Mutations in a minibinder designed against a DUF2945 protein

The target is a DUF2945 domain-containing protein from Bdellovibrionota, and the sequence used may be a single domain of it. The site covers several strands and adjoining loops, where aromatic and aliphatic side chains lie among lysines and arginines.

Target sequence: MAAFKKNENVQWKYLGRPIYGKVEEVFFESITKTIKGKKITRNGSKEKPAYLVKSEAGNIALKLETELEKVMKSSAKTPRVFAKD

Starting binder, 92 residues: SEEEEALEAKINREAEAMAAKAVAGAKSEVDELRTLIRVHDITIRRLKRLLARKKKEGASKGILNKIQNMINDMYVEEDILKNLLKMAEAAQ

In silico complex, binder last:
């Protein structure tokens, strides 16, 4: 059973920064897509599907279920805090 | 394999540690994103050098493919970071 469905808000982290996105498609098998000229593969299965996601910046990414998290409403609305001079 | 996963984990840990240290002093989202792109550039250059070295050493196809896949994944993440940076710059 897939943990996420089409149109669900999700996140992953890159270099510790959350990247927010939305599920576009779910794959229950190994899938390879060419994204920006690079072949990207995720070995999805019925137990741990792969997902095509669209980032908040409009980019497409391919992620395994184990790489994604649900977005909590409070996290999405909380401004990030940066250091002051 | 365990070797492939250990290699990936080591590379990711090092990059994440460098990023965490570098962004601790970030003063804005633009500063944060520019800093992350710098860490990203260092990491992908290190991966490309590692791939070249492993090819010369005759490393297994599994190891070479793992490194190449990490490089490919990083290009997708780079595109995301750069677009997020453009959005942050426009919002200034």
């Amino acid at each position: 059973m897939a943990a996420f469905k089409k149109n669900e808000n999700v996140q992953w982290k890159y270099l510790g920064r959350p990247i927010y996105g939305k599920v576009e498609e779910v794959f229950f098998e190994s899938i390879t897509k060419t994204i920006k000229g690079k072949k990207i593969t995720r070995n999805g299965s019925k137990e741990k599907p792969a997902y095509l996601v669209k980032s908040e910046a409009g980019n497409i990414a391919l992620k395994l279920e184990t790489e994604l998290e649900k977005v909590m409403k409070s996290s999405a609305k909380t401004p990030r805090v940066f250091a002051k001079d | 394999s365990e070797e492939e996963e250990a290699l990936e984990a080591k590379i990711n840990r090092e990059a994440e540690a460098m990023a965490a240290k570098a962004v601790a002093g970030a003063k804005s989202e633009v500063d944060e994103l520019r800093t992350l792109i710098r860490v990203h550039d260092i990491t992908i250059r290190r991966l490309k050098r590692l791939l070249a070295r492993k090819k010369k050493e005759g490393a297994s196809k599994g190891i070479l493919n793992k490194i190449q896949n990490m490089i490919n994944d990083m290009y997708v993440e780079e595109d995301i970071l750069k677009n997020l940076l453009k959005m942050a710059e426009a919002a200034q």

In the starting complex, binder helix 3 lay across the target's strands. Helix 2 met target Tyr14, Leu15, Arg17, Arg80 and Phe82, the loop before it reached the target's C-terminal tail, and helix 1 touched Leu15. All structures and binding changes described here were computed from modelled interfaces, and none was measured.

The first mutant combined K27E, L64I and M87A. The bottom line was that predicted binding was unaffected. In the binder loop, Lys27 had formed a salt bridge with target Asp85, whereas Glu27 rested against target Lys84. On helix 3, position 64 made no lasting contact in either form, and Ala87 lost the methionine's contact with target Ala57. The starting design remained the current lead.

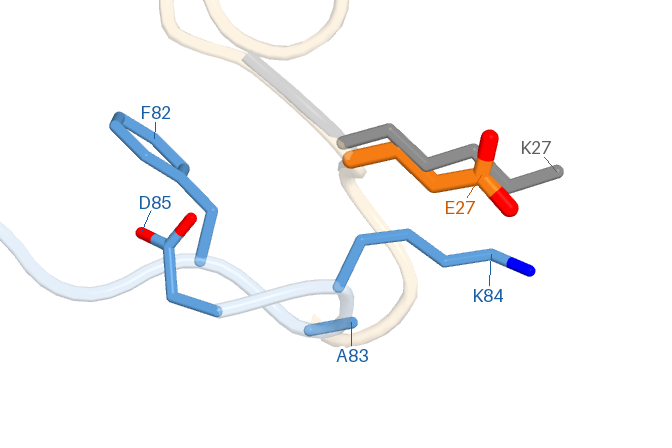
K27E near target Lys84 and Asp85, with the old side chain in gray, the new one in orange and target residues in blue. The close-ups each come from a single predicted structure, whose polar contacts are dashed; some don't hold up in repeat predictions, and the text doesn't count them.

Next came N72D, D79L and M87K on helix 3. Here the mutations kept modelled binding steady, and they were not retained. Asp72 lost a hydrogen bond to the backbone of target Lys39. Leu79 still touched target Lys36 but gave up the salt bridge to it and a hydrogen bond to target Asn59. Lys87 gained a hydrogen bond to the backbone of target Glu56, which may have partly compensated.

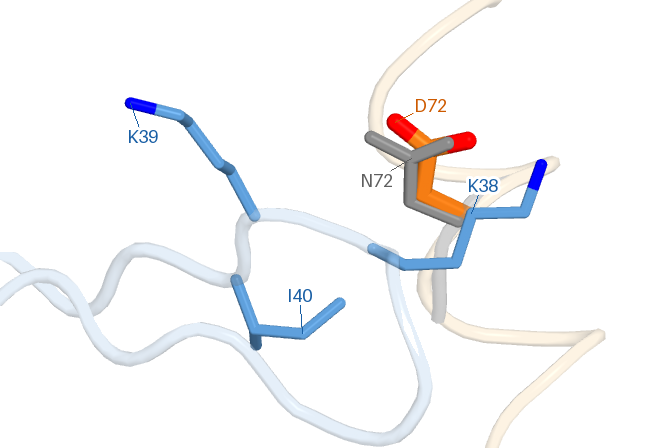
N72D beside target Lys38, Lys39 and Ile40.

In silico, L84Y sharply lowered predicted affinity. Leu84 on helix 3 had sat against target Glu56 and Ala57, while the tyrosine met Ile19 and Ala57. One turn away, binder Ile80 lost contact with target Trp12 and Ser55, suggesting that the bulky ring disturbed the seating of the helix.

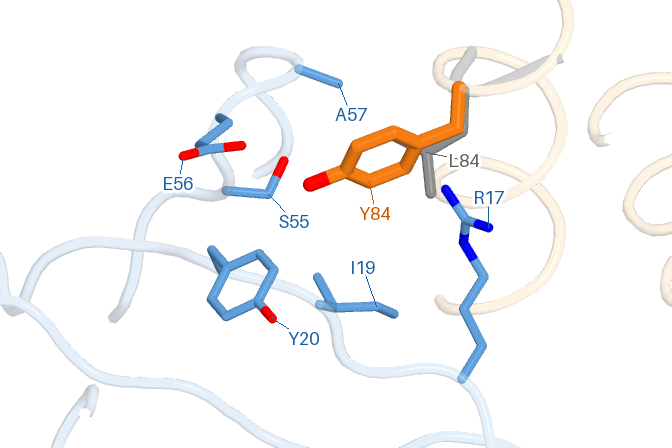
L84Y among target Ile19, Ser55, Glu56 and Ala57.

The bottom line on Y75E was poorer predicted binding. Tyr75 on helix 3 had leaned on target Lys38, and the glutamate kept that contact while adding a salt bridge. However, binder Ile80 again came away from target Trp12 and Ser55, so the new charge pair may have formed at the expense of fit farther along the helix.

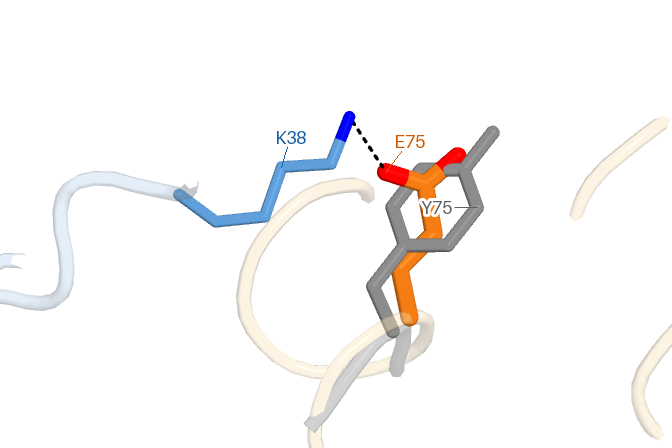
Y75E next to target Lys38.

The next mutant carried N83Q, which greatly weakened modelled binding. Asn83 on helix 3 had hydrogen-bonded to target Asn59, but the glutamine only rested against it, and binder Ile80 lost the same Trp12 and Ser55 contacts. The extra methylene probably carried the amide past the position needed for the bond.

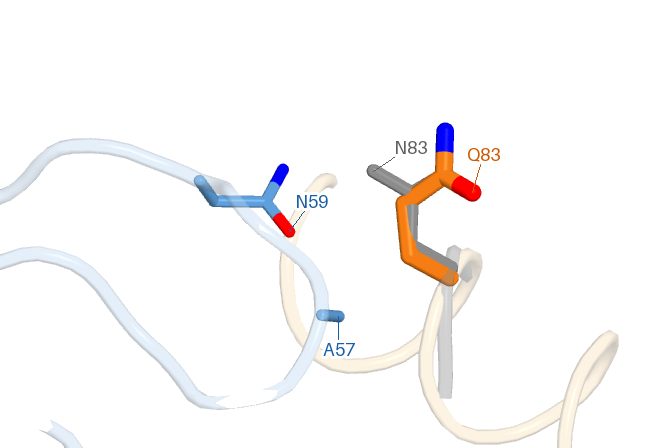
N83Q with target Ala57 and Asn59.

In silico, E29L caused a large drop in expected affinity. Glu29, at the start of helix 2, had paired with target Arg17 and Arg80, and leucine kept only the contact with Phe82. Binder Glu32 also lost its bridge to Arg80, Leu33 left Arg17, and Ala26 lost its backbone hydrogen bond to target Ala83. Removing an acid from this basic patch apparently loosened the surrounding region.

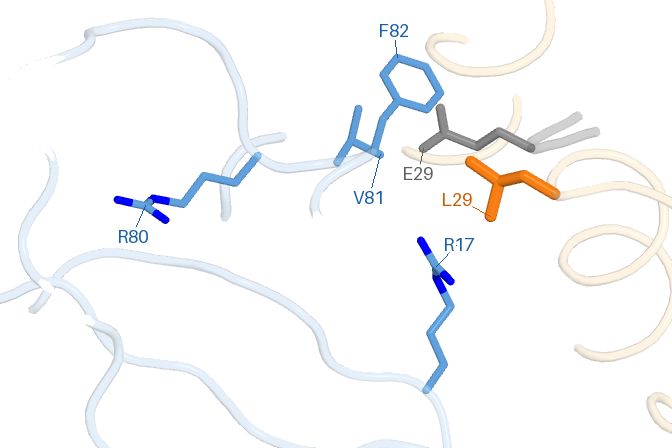
E29L facing target Arg17, Arg80 and Phe82.

For D73G, E77D and L84N together, the bottom line was far poorer predicted binding. All three lay on helix 3. Gly73 could not keep the salt bridge to target Arg42. The shorter Asp77 still reached target Tyr14 and Lys63 but lost the hydrogen bond to Trp12, and Asn84 only grazed target Ile19 and Ala57. Glycine may also have destabilized the helix, though the loss could not be assigned to any one mutation.

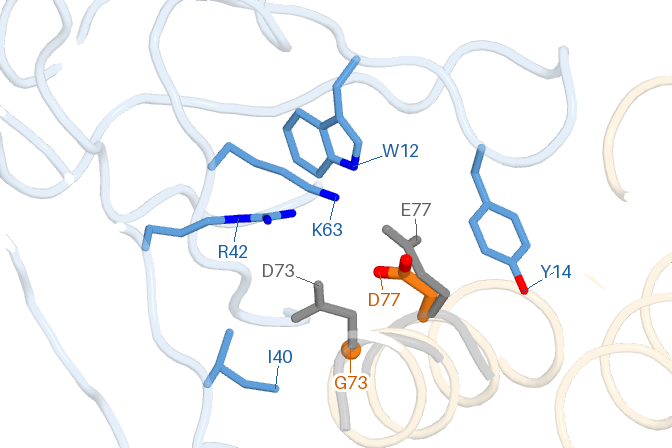
E77D and D73G with target Trp12, Tyr14, Arg42 and Lys63.

On helix 1, E16L kept computed binding steady. The glutamate had only brushed target Leu15, and the leucine settled against it, while binder Ile80 lost touch with target Ser55. Added hydrophobic contact at this edge seemed to be worth little, and the starting design was still the current lead.

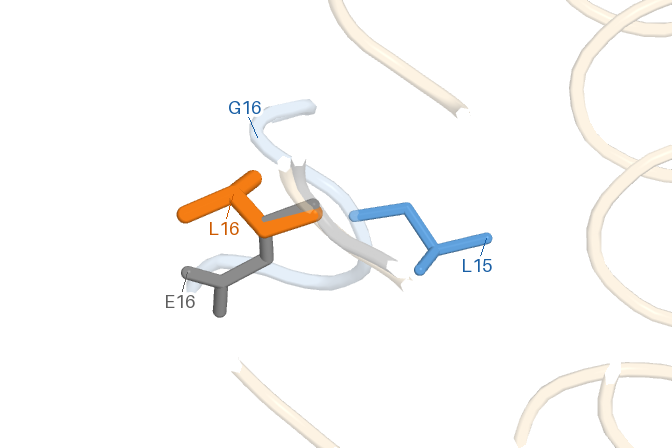
E16L beside target Leu15 and Gly16.

In silico, Y75D raised predicted affinity, and this mutant became the current lead. Aspartate replaced the tyrosine's packing against target Lys38 with a salt bridge. Binder Met74 gained contact with target Tyr14, while binder Leu36 left target Leu15. Glutamate had also bridged to Lys38 and fared worse, so charge alone did not explain the gain. The shorter acid plausibly reached the lysine without unsettling helix 3.

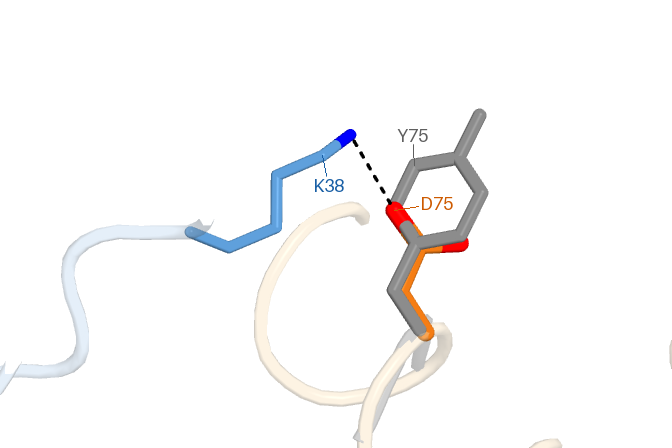
Y75D next to target Lys38.

The bottom line on D73Q, made with Asp75 in place, was no real change in predicted binding. On helix 3, the salt bridge to target Arg42 gave way to a hydrogen bond, with added packing against Arg42 and Ile40. A neutral polar residue thus appeared able to stand in for the acid, but the current lead kept Asp73.

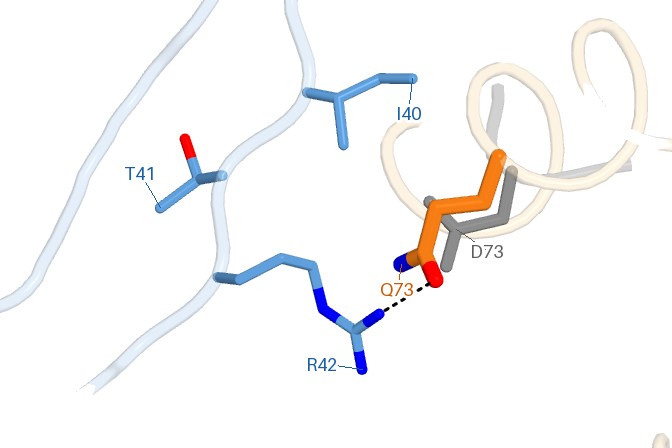
D73Q with target Ile40, Thr41 and Arg42.

Farther along helix 3, N83S held modelled binding level and was not carried forward. Like asparagine, serine hydrogen-bonded to target Asn59. Set beside the glutamine result, this suggested that the position needed a polar side chain short enough to make that bond.

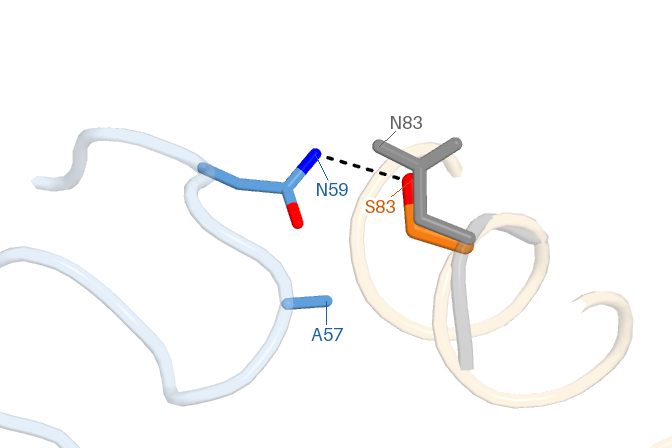
N83S with target Ala57 and Asn59.

In silico, M74F did not appreciably alter expected affinity. Phenylalanine lay against target Tyr14, as the helix 3 methionine had, and binder Glu16 picked up a contact with target Leu15. Either hydrophobic side chain seemed adequate for the tyrosine ring, and Met74 stayed.

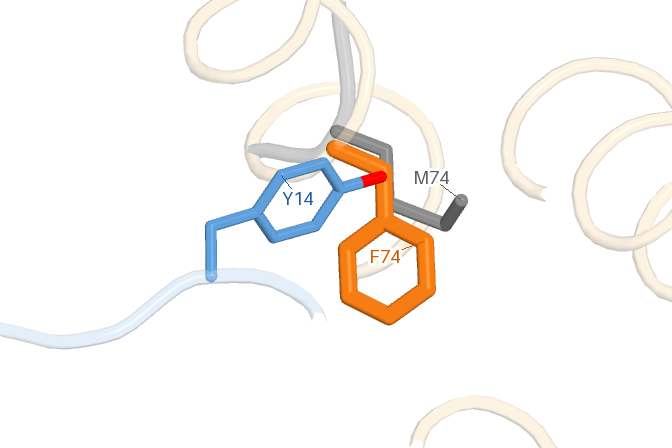
M74F beside target Tyr14.

The bottom line on A26Y was weaker computed binding. Ala26 in the binder loop had shared a backbone hydrogen bond with target Ala83, whereas the tyrosine found no stable contact. Binder Glu29 and Glu32 also lost their packing against target Phe82, so the large ring may have displaced the target's tail.

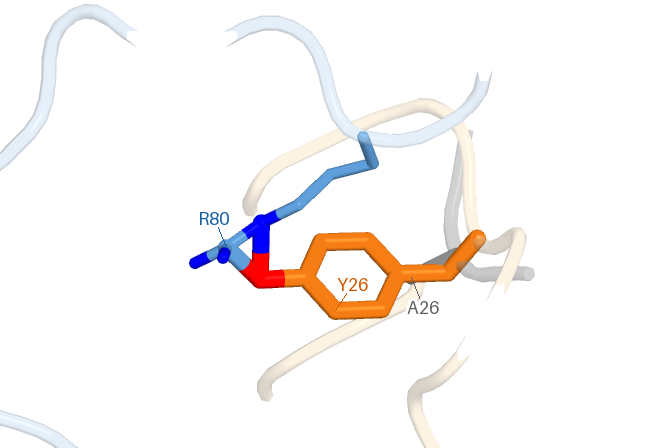
A26Y shown with target Arg80.

Another mutant combined A26V, H40S and L84E. Here the mutations raised predicted binding, and all three joined Asp75 in the current lead. Val26 lost the loop's backbone bond to target Ala83 and only skimmed the tail, but unlike tyrosine it left helix 2 in contact with target Phe82. Ser40 on helix 2 kept the histidine's hydrogen bond to target Tyr14 and also packed against that residue. Glu84 left target Glu56 and Ala57 to form a salt bridge with Arg17. That charge pair was a plausible source of the gain, although none of the three was tested alone.

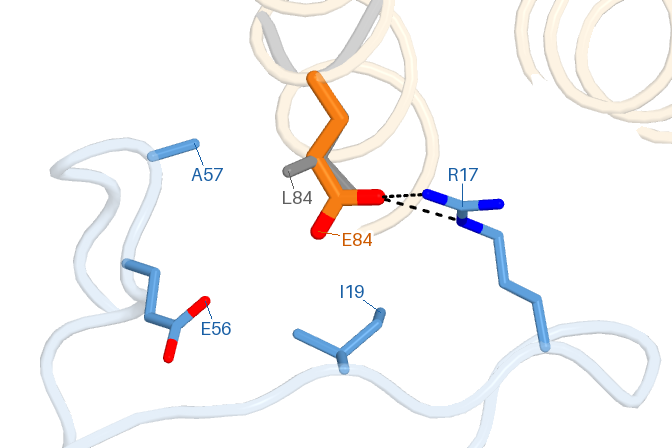
L84E among target Arg17, Ile19, Glu56 and Ala57.

In silico, L36H left predicted affinity about the same and was not adopted. Leu36 on helix 2 had touched target Arg17, and histidine reached both Arg17 and Leu15. Binder Glu16 also gained contact with Leu15, but Ala19 lost it, and Glu32 lost its salt bridge to Arg17. The gains and losses may have cancelled.

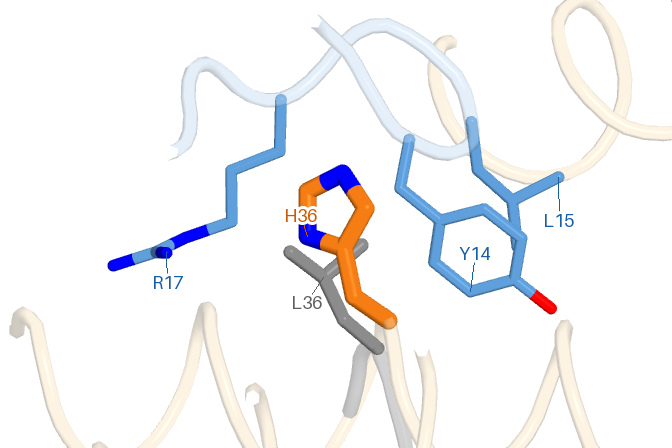
L36H near target Tyr14, Leu15 and Arg17.

With S28L, E29Y and S40F, the bottom line was much poorer modelled binding. Leu28 in the loop lost the serine's faint contact with target Phe82, and Tyr29 kept neither the bridge to target Arg17 nor the packing against Phe82. Phe40 touched target Tyr14 and Leu15 but could not supply the hydrogen bond to Tyr14. The binder shifted on the target, and its Asp79 lost polar links to target Lys36 and Asn59. The result echoed E29L, though added bulk at position 40 could also have contributed.

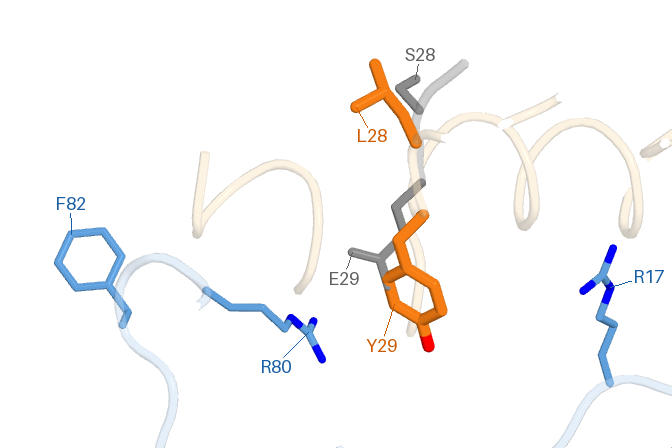
E29Y and S28L with target Arg17, Arg80 and Phe82.

The best design overall carried A26V, H40S, Y75D and L84E. It was predicted to bind better than the starting design, and its interface was modelled with confidence.

Final sequence: SEEEEALEAKINREAEAMAAKAVAGVKSEVDELRTLIRVSDITIRRLKRLLARKKKEGASKGILNKIQNMINDMDVEEDILKNELKMAEAAQ

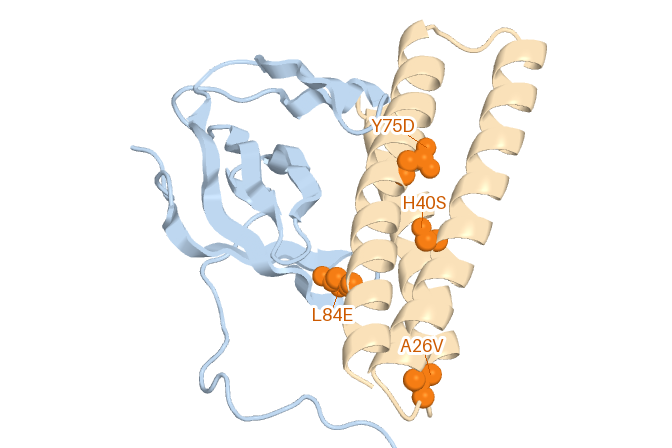
The whole final complex, with the target in pale blue, the binder in pale orange and side chains that differ from the start as orange spheres.

Against this target, the predictions favored a helix with a hydrophobic center bordered by acids. On binder helix 3, Val76 covered target Ile35 and Ile40, Ile80 met Ile19, and Met74 and Leu81 lay against Tyr14. Around them, binder Asp73, Asp75, Glu77, Asp79 and Glu84 paired with target Arg42, Lys38, Lys63, Lys36 and Arg17, respectively, and Glu77 also hydrogen-bonded to Trp12. Not every charge appeared essential, since glutamine served at 73 and leucine was tolerated at 79 within a combined mutant. Length did seem to matter: the predictions preferred aspartate to glutamate at 75, and asparagine or serine to glutamine at 83, opposite target Asn59.

On helix 2, they favored keeping Glu29 against target Arg17 and Phe82, with Glu32 alongside, and a hydrogen-bonding side chain at 40 facing target Tyr14. They argued against hydrophobic replacements for Glu29, tyrosine at 26 or 84, and stripping contacts from 73, 77 and 84 together. Extra packing against target Leu15 brought no predicted benefit.